Designing a nanobody against a cupin domain

A leucine on a surface loop marks this site, a greasy side chain with an isoleucine and several charged residues for company. It belongs to our target, a cupin domain from Peptoniphilaceae, and the binder is a nanobody. Nobody has measured binding here: every structure and every effect comes from a prediction.

The target sequence is: MKYSVKDTSAKAHNIYESDNQVVTHLNLKAGESIPSHNSDMSVVVVIYEGEIIFTEENKDYTIKAGDIITLKPNLSHSLKALEDSKLMVIKSDLK

The starting nanobody is: EVQLVESGGGLVQAGGSLRLSCVASGIDFDNYAMAWYRQPPGNERDWVATIYKDRLKYADSVKGRFTVSRDNAKNTLYLQMNSLEPEDTATYYCWDMDNEIWGQGTLVTVSS

Co-folded model of the target and the binder:
């Protein structure tokens, strides 16, 4: 099944959901952030436009198109947009 | 306690230059993402520029005319504004993206 971004004006919206997987699209304007939080699922972040600071337990990564981040469950993380940025956040229960 | 204080605003003729300063206390600029915003009269705040370590990003409307820099020893962020236009008239704010704290703003008026 093919799923597409539906609402490019929304800061966040889910484009796919199942019992064990969620794919969320983020549209962050320059200067916006997602405050520190954690998930009990494994996380993959795929940025395809712009540049963000991804922070994991006080370690910062600058990522741009072509980069991914992987996160084990229950690690705190945040995102800060250095410029207008678009990314996918894939959360998976990989028990 | 984190505080941001902007200064350097004023009245300038079109084509002129100004340098704005943002002095921070309670933080170490080295590890924080900082931004400049501006609010034109009667309008919402607009993003101007972002700085994080050696990464600099600018809004298209100011690219090539404005330069962000910082002096970590003085905990000061700068905005050098060249080739000013009347459309640059606004209150300029610095923004701490980590602590989500605004400064009080400094007014820049560009006369034609």
């Amino acid at each position: 099944m093919k799923y597409s971004v539906k609402d490019t004006s929304a800061k966040a919206h889910n484009i796919y959901e199942s019992d064990n997987q969620v794919v969320t699209h983020l549209n962050l304007k320059a200067g916006e952030s997602i405050p520190s939080h954690n998930s009990d699922m494994s996380v993959v972040v795929v940025i395809y436009e712009g540049e963000i600071i991804f922070t994991e337990e006080n370690k910062d990564y600058t990522i741009k198109a072509g980069d991914i981040i992987t996160l084990k469950p229950n690690l705190s993380h945040s995102l800060k947009a250095l410029e207008d940025s678009k990314l996918m956040v894939i959360k998976s229960d990989l028990k | 306690e984190v505080q941001l204080v902007e200064s350097g605003g004023g009245l300038v003729q079109a084509g002129g230059s100004l340098r704005l300063s943002c002095v921070a206390s309670g933080i170490d600029f080295d590890n924080y993402a900082m931004a400049w915003y501006r609010q034109p009269p009667g309008n919402e705040r607009d993003w101007v520029a972002t700085i994080y370590k050696d990464r600099l990003k600018y809004a298209d409307s100011v690219k090539g005319r404005f330069t962000v820099s910082r002096d970590n020893a003085k905990n000061t962020l700068y905005l050098q504004m060249n080739s000013l236009e009347p459309e640059d008239t606004a209150t300029y704010y610095c923004w701490d993206m980590d602590n989500e704290i605004w400064g009080q703003g400094t007014l820049v008026t560009v006369s034609s």

Numbering runs sequentially along each chain, with no antibody scheme. That leucine is target L82, and the nanobody's CDR2 gathers around it. CDR3 meets target K80, while the binder's framework residues Y37 and W47 touch target A30. Each design modifies the current lead, initially this starting nanobody. All swaps are in the binder.

We begin in CDR1 with F29->I, and predicted binding is essentially unchanged. Neither side chain makes lasting contact with the target. Elsewhere, binder Y52 and R55 pick up target T62, and binder E100 loses a hydrogen bond to target S33. We keep the starting design.

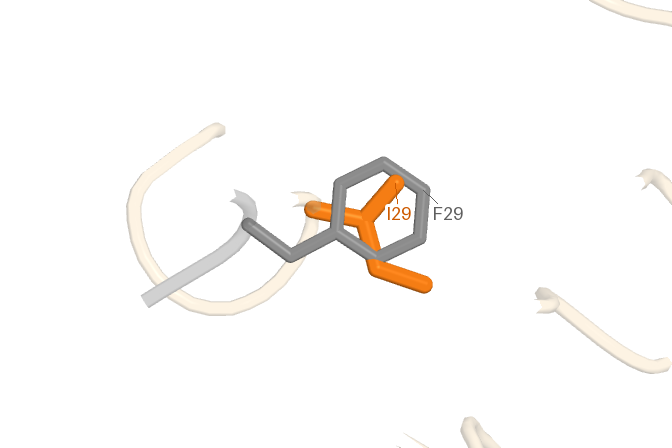
F29->I, with the old side chain gray and the new one orange; target residues, blue in these close-ups, are too distant to appear. In every panel, a dashed line is a polar contact in that particular model; the text follows the consensus of the predictions, so the two can differ.

With K53->L in CDR2, predicted affinity again holds level. Neither lysine nor leucine engages the target, which may be why losing the charge matters little.

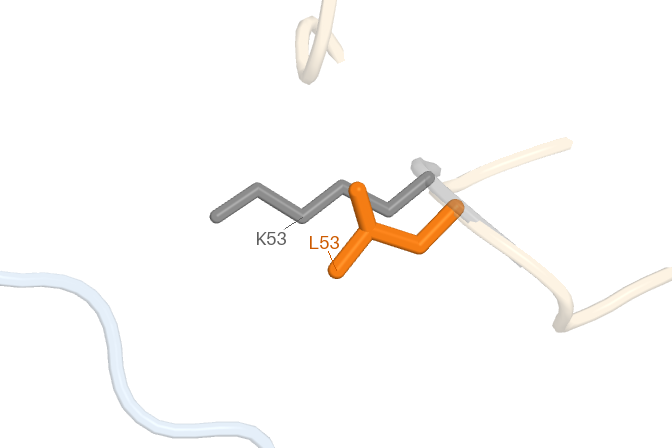
K53->L, with no target residue near enough to draw.

Next door, Y52->T gives a far poorer predicted binder. The tyrosine lies against target I53 and L82 and hydrogen-bonds to target D60. Threonine is probably too short to span that surface, and the calculation no longer places the nanobody reliably.

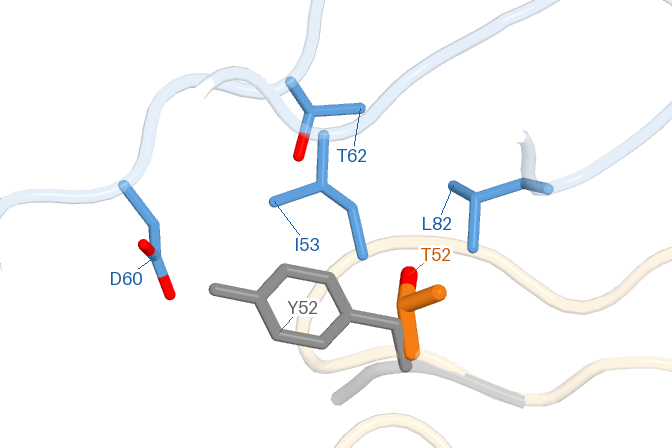
Y52->T laid onto the earlier pose, beside target I53, D60, T62 and L82.

K53->Q is favored by the calculation and becomes the current lead. Glutamine has no steady contact with the target either. Binder Y52 and R55 gain contacts with target T62, but they also do so with F29->I, to no benefit, so the contacts leave this gain unexplained.

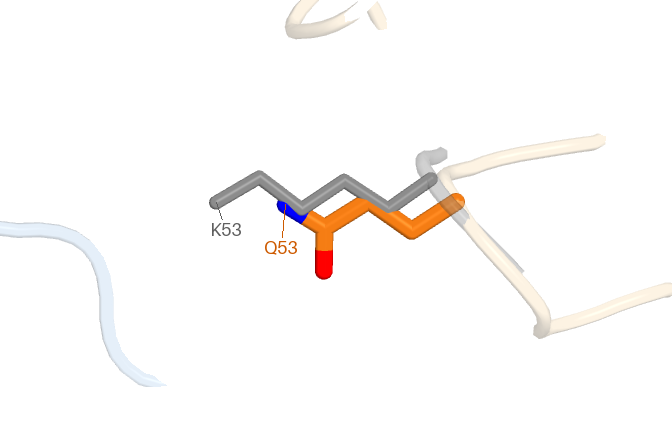
K53->Q, with no target residue in range.

With Y52->S, predicted affinity falls sharply. The ring covering target I53, T62 and L82 is gone, and the binding mode becomes uncertain. Serine, like threonine, retains a hydroxyl, which suggests that tyrosine's value lies in its bulk and reach.

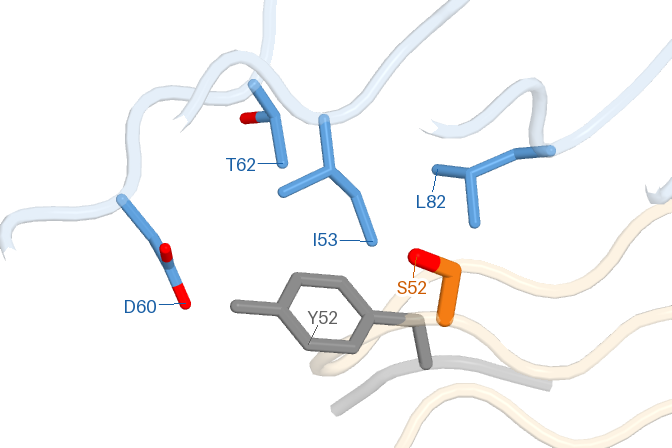
Y52->S laid onto the earlier pose, with target I53, D60, T62 and L82.

In CDR3, D98->I is strongly disfavored by the calculation. The aspartate rests against target K80, and the variant has no dependable placement. A branched hydrocarbon may be a poor substitute for an acid beside that lysine.

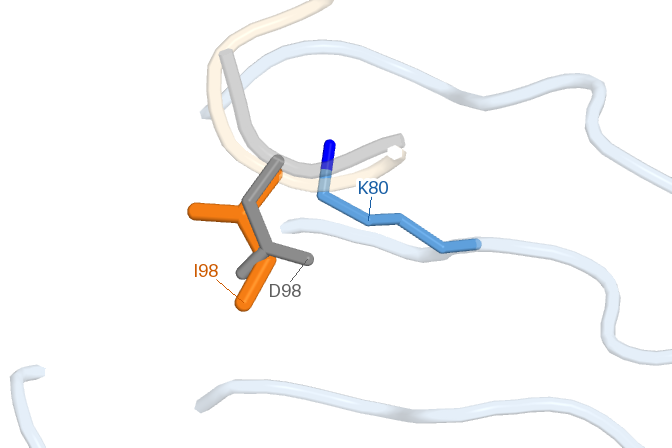
D98->I next to target K80.

Back in CDR2, K57->N leaves predicted binding about the same. The lysine forms salt bridges with target E51 and E83. Asparagine hydrogen-bonds to E51 and still touches target L82 and E83, although a few contacts elsewhere slip away. A neutral polar group apparently suffices, but the current lead keeps its lysine.

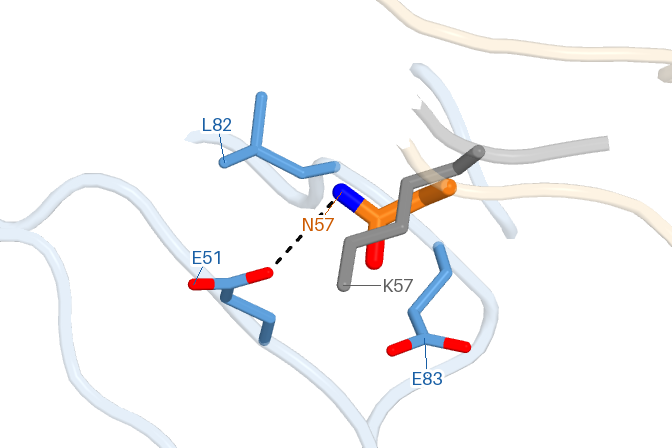
K57->N among target E51, L82 and E83.

T50->V, also in CDR2, is expected to be a much weaker binder. Threonine touches target L82 and hydrogen-bonds to its backbone. Valine has nearly the same shape but no hydroxyl, and no convincing complex emerges. The likely cause is a backbone group left without its partner.

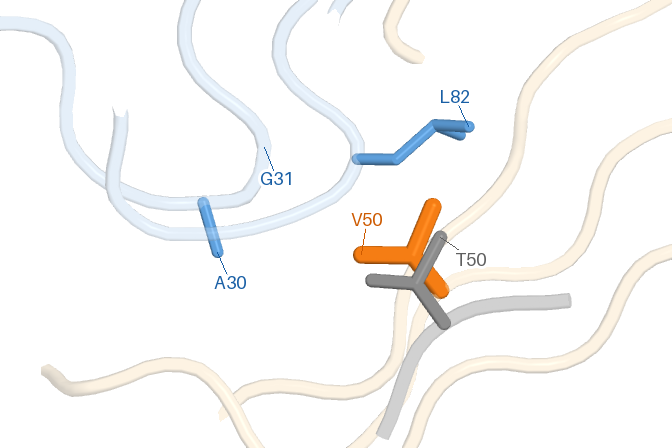
T50->V near target A30, G31 and L82.

Now a combination, F29->I/N31->D/Q53->L/D98->Y, and predicted binding is greatly reduced. Of the residues replaced, only D98 is in steady contact, with target K80. The variant's position on the target is uncertain, and we cannot assign blame to any one swap.

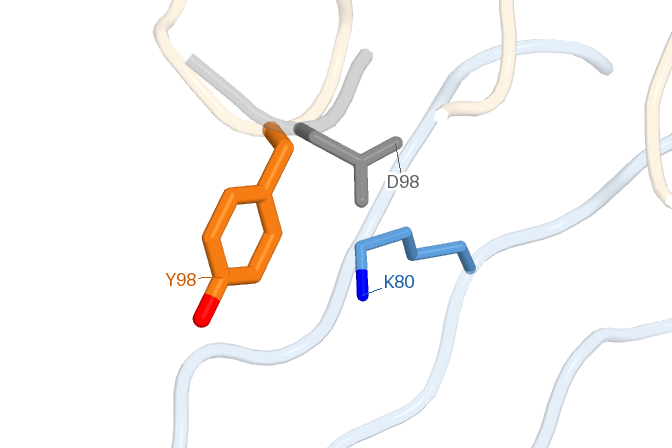
D98->Y laid onto the earlier pose, beside target K80.

D98->Y alone leaves predicted affinity roughly where it is. The ring keeps the contact with target K80, reaches target I53 and hydrogen-bonds to target D60, while binder R55 and E100 each give up a contact. The combination's loss therefore seems to involve its other swaps. The current lead stays as it is.

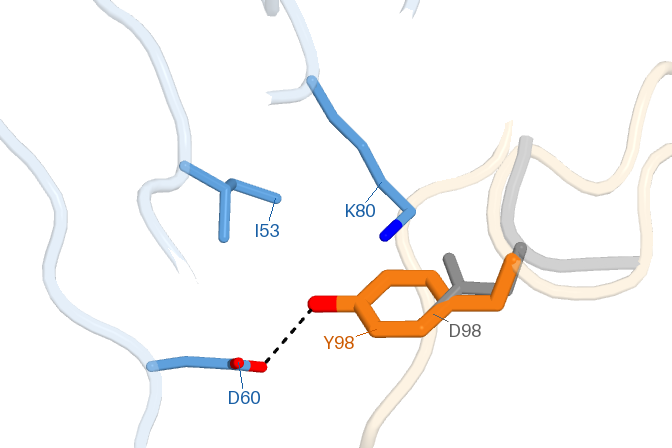
D98->Y with target I53, D60 and K80.

For A33->M in CDR1, predicted affinity drops steeply. The alanine only grazes target I53 and L82, which might look like room to grow. Yet with methionine the nanobody finds no trustworthy fit, possibly because the longer chain crowds the interface.

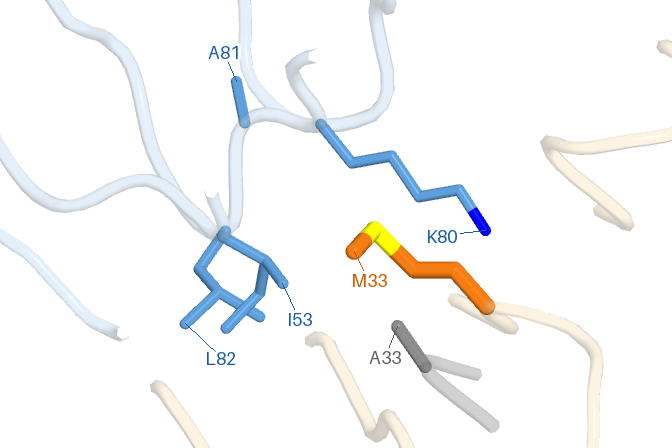
A33->M facing target I53, K80, A81 and L82.

R55->I in CDR2 is a better predicted binder, and it takes over as the current lead. Arginine makes a salt bridge with target E51 and a hydrogen bond to target T62. Isoleucine gives up both, yet nestles against E51, T62 and target L82. Compact nonpolar contact may be worth more here than polar bonds that must compete with water.

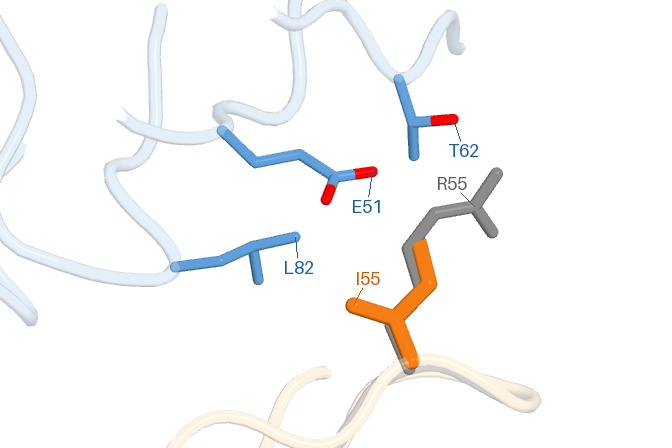
R55->I against target E51, T62 and L82.

With D28->I/D30->E/Y32->E/D98->F, predicted binding is improved, and we carry the whole set forward. The CDR1 positions have no steady target contact before or after. At 98, a salt bridge to target K80 gives way to a ring lying against K80 and target I53. Binder W95 also replaces M97 in touching target G31. The ring is a plausible contributor, but this design cannot separate it from its companions.

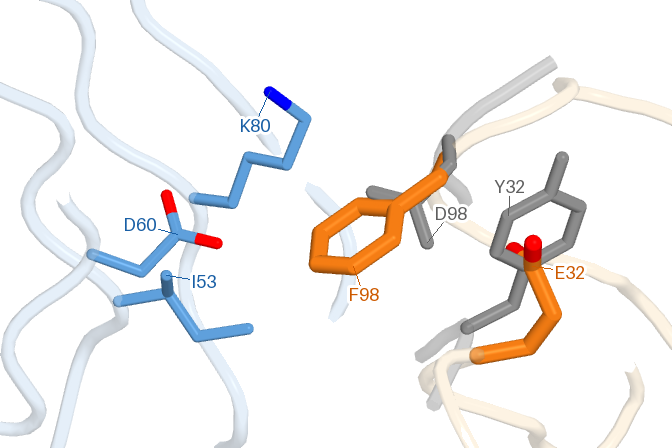
D98->F and Y32->E, with target I53, D60 and K80.

A33->L is heavily disfavored by the calculation. Alanine's light touch on target I53 and L82 is again exchanged for bulk, and again the complex cannot be placed with confidence. Together with methionine, this suggests there is little room here.

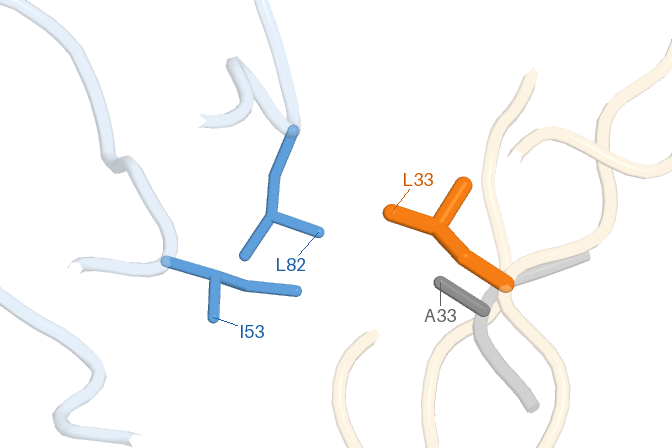
A33->L beside target I53 and L82.

I28->D/E32->F/I55->T/F98->L yields a much poorer predicted binder. The CDR1 positions remain out of contact. T55 only brushes target E51 and L82 and loses target T62, while L98 keeps target K80 but loses target I53. Binder E100 regains its hydrogen bond to target S33. Thinner nonpolar contact at 55, at 98 or at both could explain the drop.

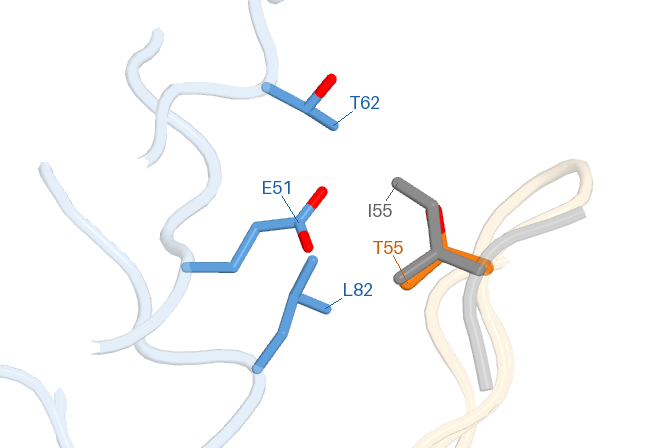
I55->T near target E51, T62 and L82.

N99->K in CDR3 makes no real difference to predicted binding. Neither residue holds on to the target, so the added charge presumably has nothing to pair with. The asparagine stays.

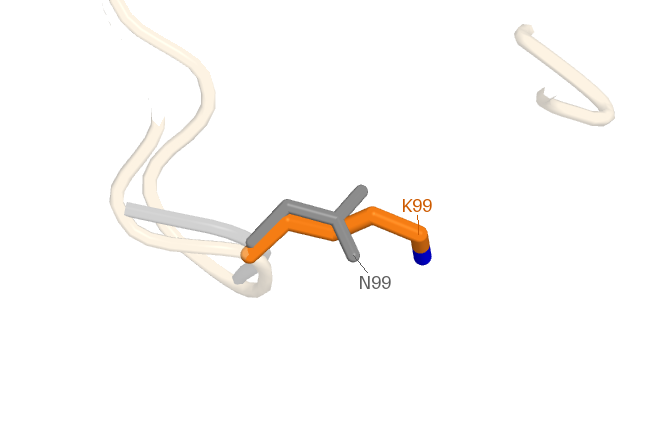
N99->K, with no target residue close enough to show.

With F98->L alone, predicted affinity falls a long way. Phenylalanine covers target I53 and K80, whereas leucine here keeps no lasting contact. This swap could by itself account for the loss in the earlier combination containing it. Since isoleucine also fares badly and tyrosine is tolerated, a flat ring seems to offer something that a branched hydrocarbon cannot.

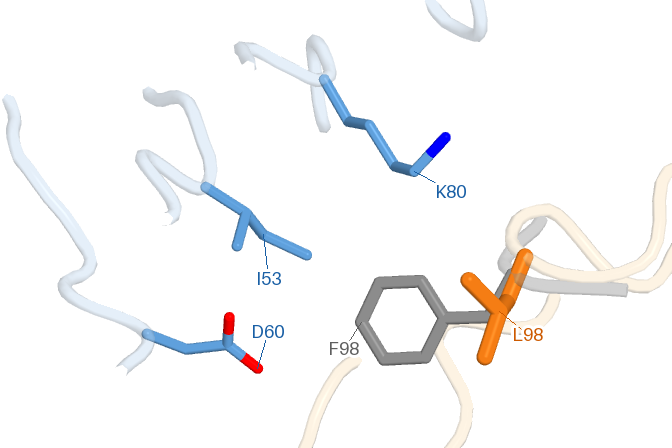
F98->L with target I53, D60 and K80.

The best design overall thus carries D28->I/D30->E/Y32->E/K53->Q/R55->I/D98->F. It is a far better predicted binder than the start, although confidence in its modelled interface is only moderate.

Its sequence is: EVQLVESGGGLVQAGGSLRLSCVASGIIFENEAMAWYRQPPGNERDWVATIYQDILKYADSVKGRFTVSRDNAKNTLYLQMNSLEPEDTATYYCWDMFNEIWGQGTLVTVSS

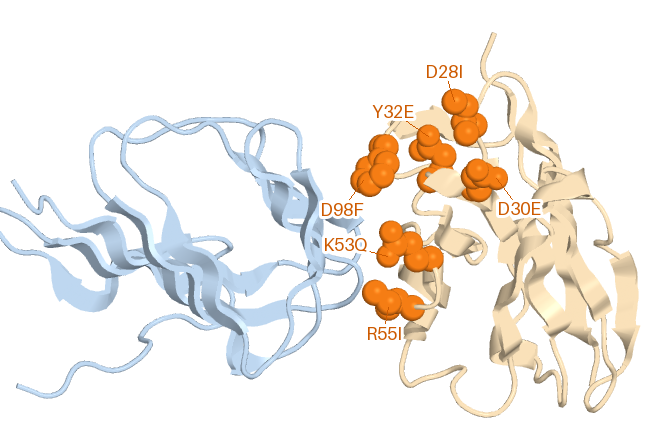
The final complex, with the target pale blue, the binder pale orange and the side chains that differ from the start as orange spheres.

So what does this target want? The predictions favor covering target L82 and I53 with well-fitted side chains while satisfying L82's backbone. On the binder, that means threonine's hydroxyl at 50, tyrosine's large ring at 52, and isoleucine rather than arginine at 55. Position 57, facing target E51 and E83, accepts lysine or asparagine. At 98, beside target K80, aspartate and tyrosine both serve, and phenylalanine belongs to the best combination. Glutamine is favored at binder position 53 for reasons the contacts do not reveal. Binder Y37, W47, W95 and M97 complete the interface, though none is tested by a swap.

The predictions disfavor shrinking binder Y52, removing the hydroxyl from T50, putting a bulky side chain in place of A33, and placing leucine or isoleucine at 98. In these models, extra hydrophobicity appears to help only where its shape fits the target.